A nanobody against the bacterial transglycosylase RlpA

A histidine on a short helix distinguishes this site on the endolytic peptidoglycan transglycosylase RlpA: several aromatic side chains of the starting nanobody gather around it. Every structure and binding effect described here is predicted by computation, not measured.

Target: MRLILLTLLSLTLTACSTFGPGSSDEGLASYYGSRHHGKKTASGEPFNQYALTAAHRTLPFGSKVRVTNLRNNKSVVVRINDRGPHVRKRIIDLSFQAAKDLDMLHDGVAPVRLQPLN

Starting nanobody: EVQLVESGGGLVEAGGSLRLSCVASGLTDDDYAMAWFRQVPGQEREFVSHIIWFHGYTYYADSVKGRFTISRDNAKNAMYLQMNELKPDDTAVYYCAAVRGFGIRFSDPENYDFWGQGTQVTVSS

The predicted pose of the binder on its target:
Amino acid sequence: MRLILLTLLSLTLTACSTFGPGSSDEGLASYYGSRHHGKKTASGEPFNQYALTAAHRTLPFGSKVRVTNLRNNKSVVVRINDRGPHVRKRIIDLSFQAAKDLDMLHDGVAPVRLQPLN
Amino acid sequence: EVQLVESGGGLVEAGGSLRLSCVASGLTDDDYAMAWFRQVPGQEREFVSHIIWFHGYTYYADSVKGRFTISRDNAKNAMYLQMNELKPDDTAVYYCAAVRGFGIRFSDPENYDFWGQGTQVTVSS
């Protein structure tokens, strides 16, 4: 009674996957008002609204992060020099210049993806 | 107290131009924006243009882009709307609005704290 020889093809799946919406690297960005200019950030550096900097809850100060505006696919690289935001769904607060470069000033907030650059 | 006073509305033939003015008083902080909205009776207020005051950043609704220009005069604390190539569809009451702070959606009239009384613009065919 039947001997069936089954050849098993082994598939090795690479664990490189893109995480969808709601991951810690996607969320809302906003930006500082001009009244913050010159005030000390959590890193001790004075805030400069014309520099490419941002606040993040946990990334080390001095970290470089690519921020992509998911509405228009524009990107900017910012340096983390401050802490926050502490509002649900907001994952980064940008300098005015960074938000301008992302074309998000009119919108006030934008959905973004963060990509740390080591 | 913040007060916004519009002027410059009127009757104009299609293809013509008007210049609206809004003089603001009582806005002492640098962190404010001003905007133009317009309204046809029975419709919601429509965003036209805004300016982030300190930086001079401007933005336009698609329906007016290329025809309208928003500008400011810091010395007079005045905002202007130059309206060129006017169409009958531009007929509305035009409102000046202002808000303190950033990080808001500037096209949403609900985000503005201060409003003028409006000025009528009528474009005849």

Numbering runs sequentially along each chain, without an antibody scheme. Target residues are identified as such; all others are the nanobody's.

That histidine is target H106, initially contacted by F47 (framework), H50 and Y59 (CDR2), and F106 (CDR3). Elsewhere, D31 (CDR1) engages helical target residues S34 and R35, while F102 (CDR3) lies against target Y31 and G33. The starting nanobody serves as the current lead until a variant surpasses it.

1. D31P, I52G, Y59H and S107G, spanning all three CDRs, are predicted to weaken binding greatly. No reliable complex emerges. Proline cannot reproduce the salt bridge from D31 to target R35, and Y59 had packed against target H106, but no single substitution can be blamed.

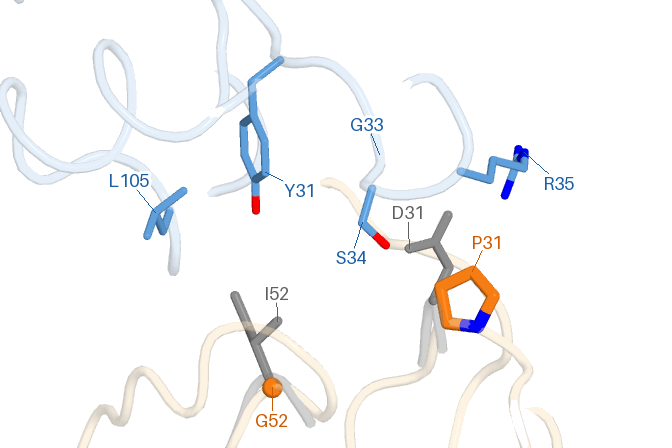
D31P and I52G near target Y31, S34, R35 and L105, with old side chains gray, new ones orange and target residues blue. The close-ups each come from a single predicted structure, whose polar contacts are dashed; the description keeps to bonds found in a majority of the models.

2. For D31T in CDR1, the predicted effect is negative. Threonine still touches and hydrogen-bonds to target R35, but loses the salt bridge and the hydrogen bonds to target S34. A short, neutral side chain appears to anchor this helix less well than a carboxylate.

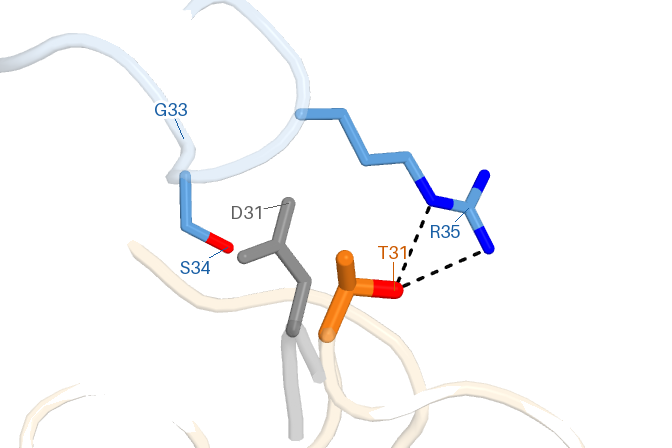
D31T beside target G33, S34 and R35.

3. F102I in CDR3 is superior by the score and becomes the current lead. Isoleucine packs against target Y31 and G33, as phenylalanine did, and neighbouring G103 gains a backbone hydrogen bond to target Y31. The smaller side chain may let the loop settle closer.

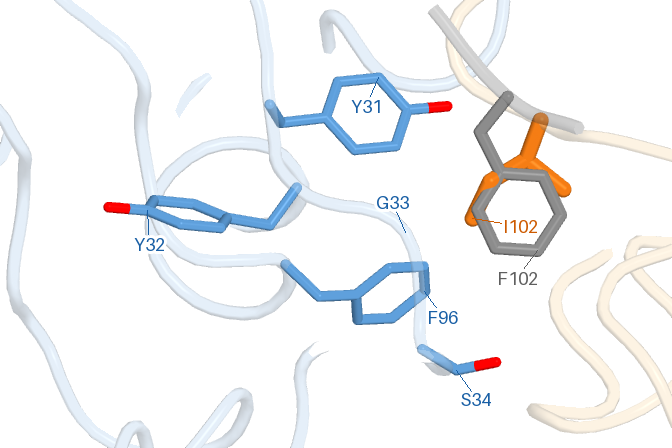
F102I with target Y31, Y32, G33 and F96.

4. With I52V and Y57F in CDR2 and I104V and F106L in CDR3, predicted binding is sharply reduced. The nanobody cannot be placed with confidence. Each substitution trims a side chain, including Y57 against target K100 and L105, and F106 against target L105 and H106, so the losses may accumulate.

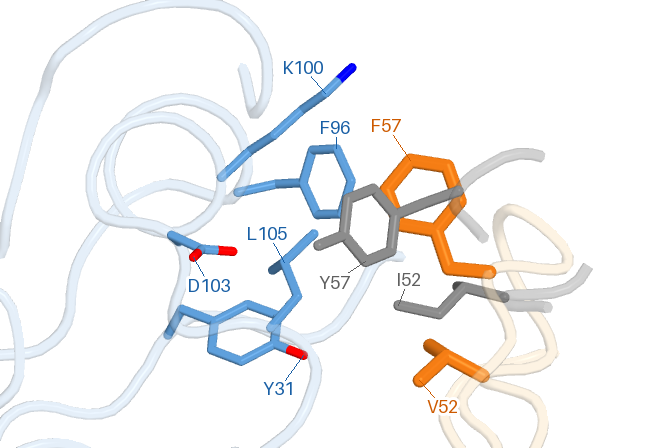
Y57F and I52V near target Y31, F96, K100 and L105.

5. I104Y in CDR3 is inferior by the score. Like isoleucine, tyrosine only grazes target L105 through G108, while F106 loses its packing against target L105. The added bulk may disturb the loop without compensating contact.

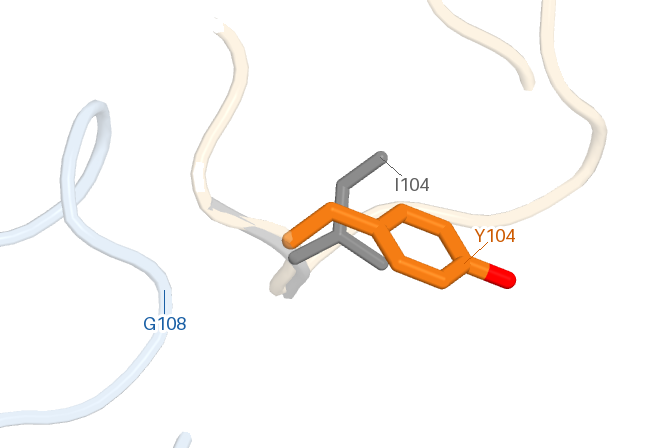
I104Y beside target G108.

6. D31E (CDR1), F54A and H55F (CDR2), and R105K (CDR3) are together predicted to strengthen binding, and all are carried forward. F55 gives up histidine's hydrogen bond to target Q49 but extends its packing from target F96 to G33 and S34, while A54 largely withdraws from target S34. E31 retains the hydrogen bonds to that serine, D29 gains a salt bridge to target R35, and K105 no longer sits close to the like-charged target R71. These changes appear to outweigh lost contacts from F47 and H50 to target H106 and from G103 to target Y31, though individual credit cannot be assigned here.

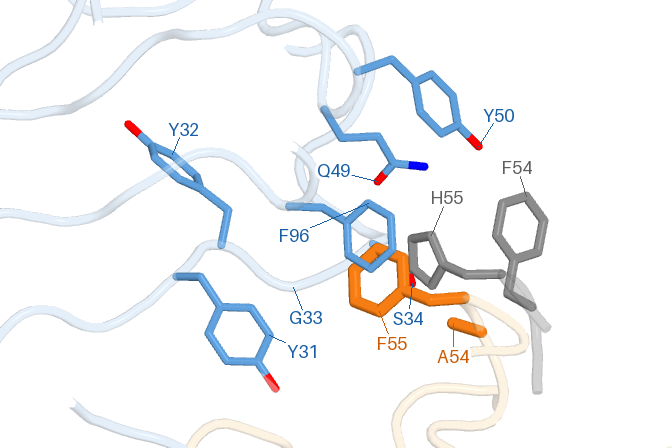
H55F and F54A with target G33, S34, Q49 and F96.

7. Combining D30I, F55Y, Y59R and G103D across the CDRs has a strongly negative predicted effect. The binding geometry becomes uncertain. A hydroxyl enters the contact of F55 with target F96, and arginine replaces a ring beside target H106; either could be disruptive.

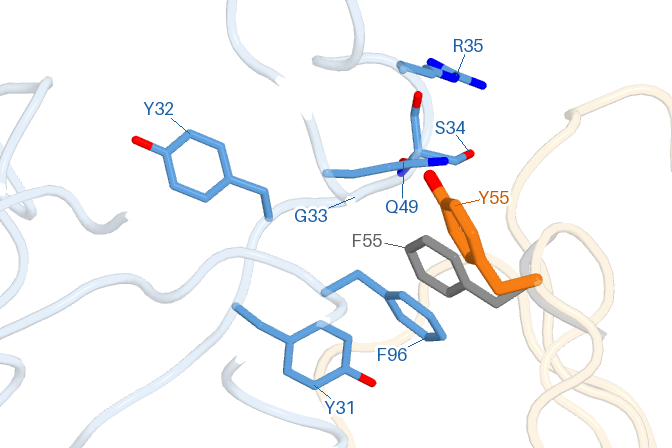
F55Y near target G33, S34, Q49 and F96.

8. The variant bearing D29W, I52F, I102T and K105Y, again across all CDRs, is far inferior by the score. It yields no dependable model. Tryptophan cannot keep the salt bridge from D29 to target R35, and threonine offers target Y31 less nonpolar surface than I102, but the cause is unresolved.

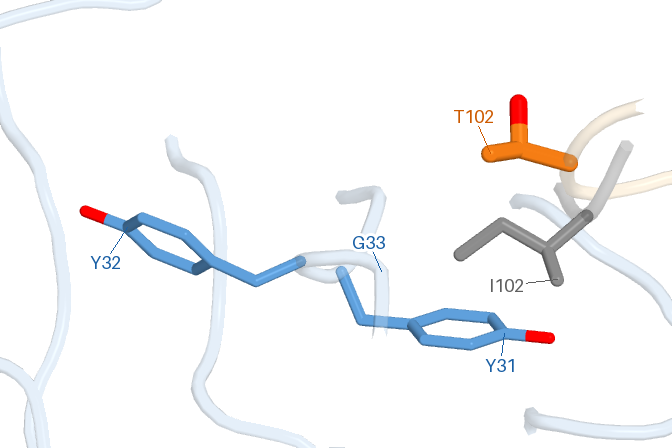
I102T near target Y31, Y32 and G33.

9. D29L (CDR1), Y59V (CDR2), and G103D and F106L (CDR3) are predicted to weaken binding severely. No convincing arrangement is found. The variant removes rings that contacted target H106 and the charge paired with target R35, any of which might matter.

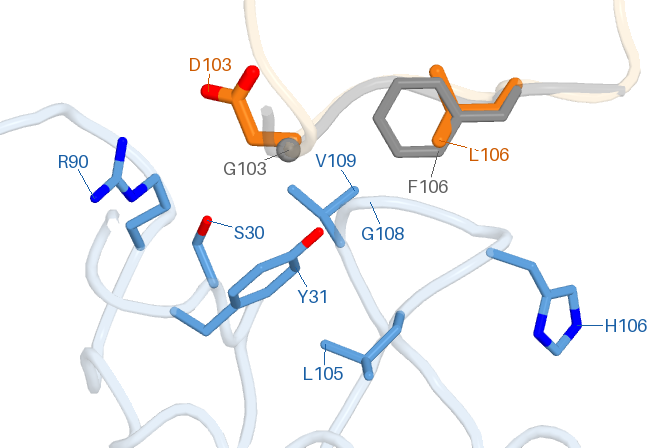
G103D and F106L near target S30, Y31, L105 and H106.

10. When I104Y is made in CDR3 of the current lead, predicted binding is essentially unchanged, and isoleucine stays. Formerly a glancing contact, this position now forms a main-chain hydrogen bond with target G108. That bond requires no ring, and the contrast with variant 5 suggests that tolerance of tyrosine depends on its surroundings.

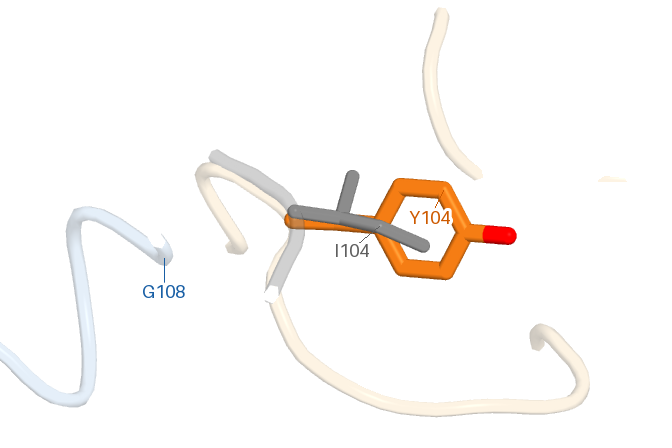
I104Y next to target G108.

11. With G103Y in CDR3, predicted binding is improved, giving a new current lead. Glycine scarcely reached the target, whereas tyrosine packs against target Y31 and hydrogen-bonds to its backbone. F55 also gains contact with target Y31, and Y57 with target F96 and K100. This aromatic packing seems to outweigh the loss of D29 and E31 contacts with target R35, including the salt bridge, and of I102 packing on target G33.

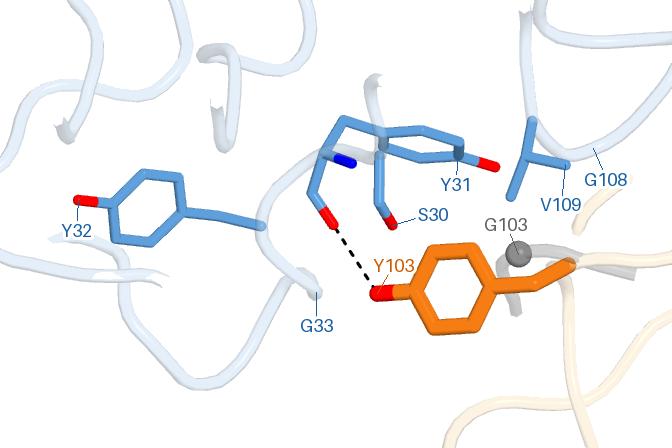
G103Y with target S30, Y31, G108 and V109.

12. A54H in CDR2 has a large negative predicted effect. Both residues merely brush target S34. Y103 gains contact with target S30, but F55 loses target Y31 and Y57 loses target K100. Histidine may shift the loop, although these changes hardly explain so large a decline.

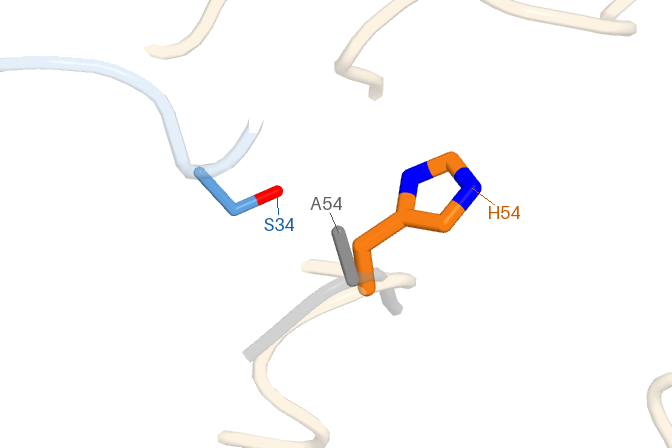
A54H beside target S34.

13. F55H, restoring the original CDR2 residue, is predicted to weaken binding markedly. Histidine regains its hydrogen bond to target Q49 and still meets target F96, but surrenders packing against target Y31, G33 and S34. A new hydrogen bond from Y103 to the backbone of target G33 does not compensate. This isolated substitution suggests that broad nonpolar contact matters more here than polar pairing.

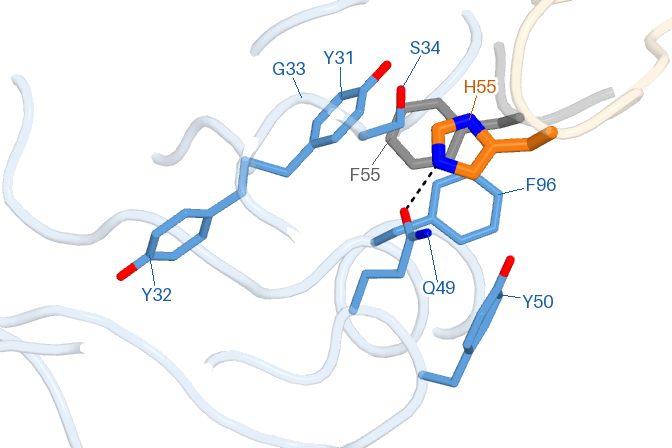
F55H among target Y31, G33, S34, Q49 and F96.

14. H50R and Y57L in CDR2, joined by Y103Q and S107G in CDR3, score as far inferior. The complex is not modelled reliably. Rings that engaged target H106, F96 and Y31 all disappear at once, so their contributions cannot be separated.

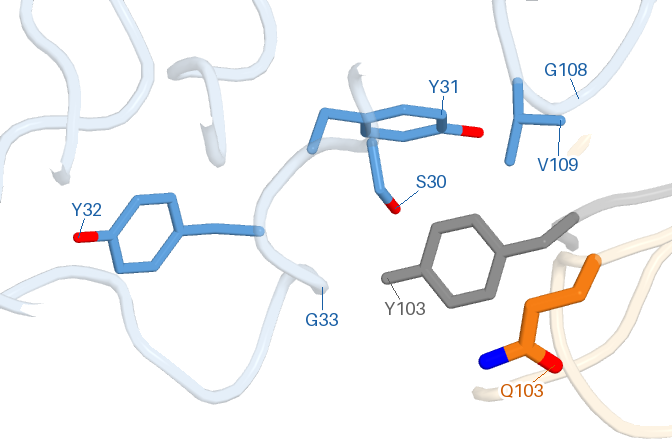
Y103Q near target S30, Y31 and G33.

15. For H50W alone in CDR2, predicted binding is greatly reduced. The current lead has H50 hydrogen-bonded to target H106, whereas this variant has no trustworthy placement. Variant 6 fared well without that bond, so crowding by the larger indole is the likelier explanation.

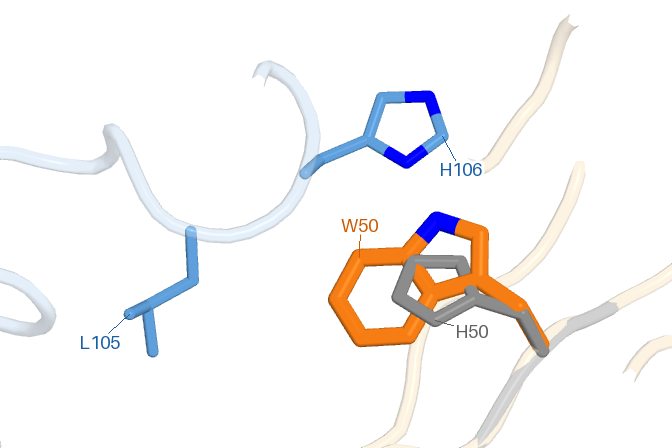
H50W near target L105 and H106.

16. The predicted effect of S107D in CDR3 is strongly negative. Serine only skims target H106, yet aspartate leaves no credible docking. The contacts do not explain this; burial of a charge or repulsion from target D107 is possible.

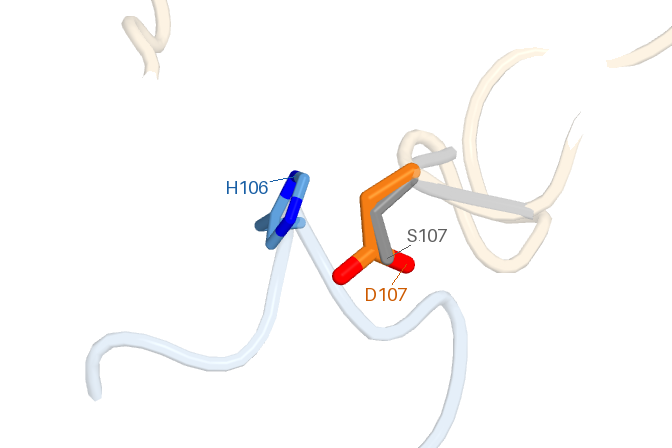
S107D near target H106.

17. Y57R in CDR2, with Y103F, I104L and S107R in CDR3, is predicted to weaken binding substantially. The bound orientation is unresolved. Arginine at 57 could bring like charge near target K100, and F103 lacks a hydroxyl for hydrogen bonding near target Y31, but neither is tested alone.

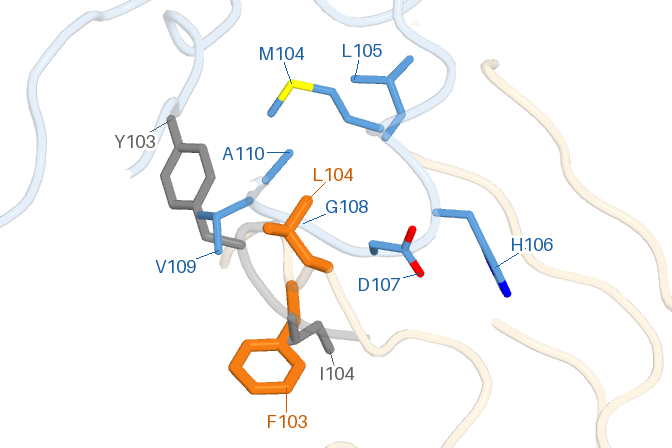
Y103F and I104L near target L105, H106, G108 and V109.

18. A54S in CDR2, plus I102W, F106T and S107H in CDR3, is much inferior by the score. No well-defined complex results. Tryptophan may crowd target Y31 where isoleucine fitted, and threonine removes the ring against target H106, though the effects are confounded.

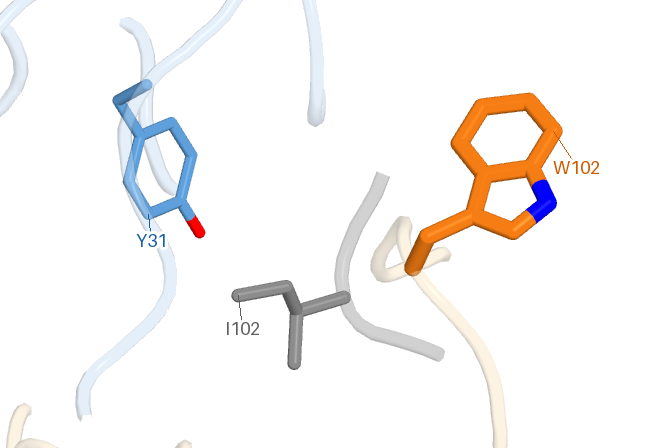
I102W near target Y31.

The best design overall is variant 11, carrying D31E, F54A, H55F, F102I, G103Y and R105K. Its interface is modelled confidently, and its predicted binding is far better than that of the starting nanobody.

Final nanobody: EVQLVESGGGLVEAGGSLRLSCVASGLTDDEYAMAWFRQVPGQEREFVSHIIWAFGYTYYADSVKGRFTISRDNAKNAMYLQMNELKPDDTAVYYCAAVRGIYIKFSDPENYDFWGQGTQVTVSS

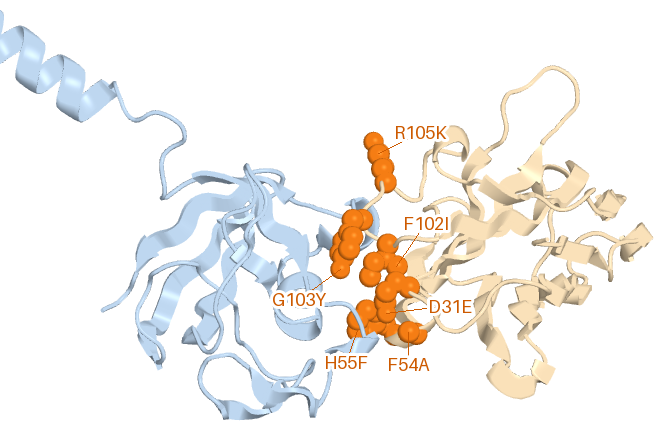
The final complex, with the target pale blue, the nanobody pale orange and side chains differing from the start as orange spheres.

The predictions favor aromatic coverage of target Y31 and F96. The clearest preferences are phenylalanine over histidine at 55, isoleucine over phenylalanine at 102, and tyrosine over glycine at 103, with Y57 extending the packing to target K100 and L105. They also favor an acidic residue at 31 that hydrogen-bonds to target S34; a salt bridge to target R35 appears dispensable.

Around target H106, the favored design retains F47, H50, Y59 and F106, while the main chains of I104 and F106 bond to those of target G108 and H106. Of these rings, only H50 is probed alone, so the case for the others rests mainly on modelled contacts. The predictions argue against threonine at 31, tryptophan at 50, histidine at 54 and aspartate at 107, and show no benefit from tyrosine at 104. Even positions that scarcely meet the target, such as 54 and 107, can be costly to change.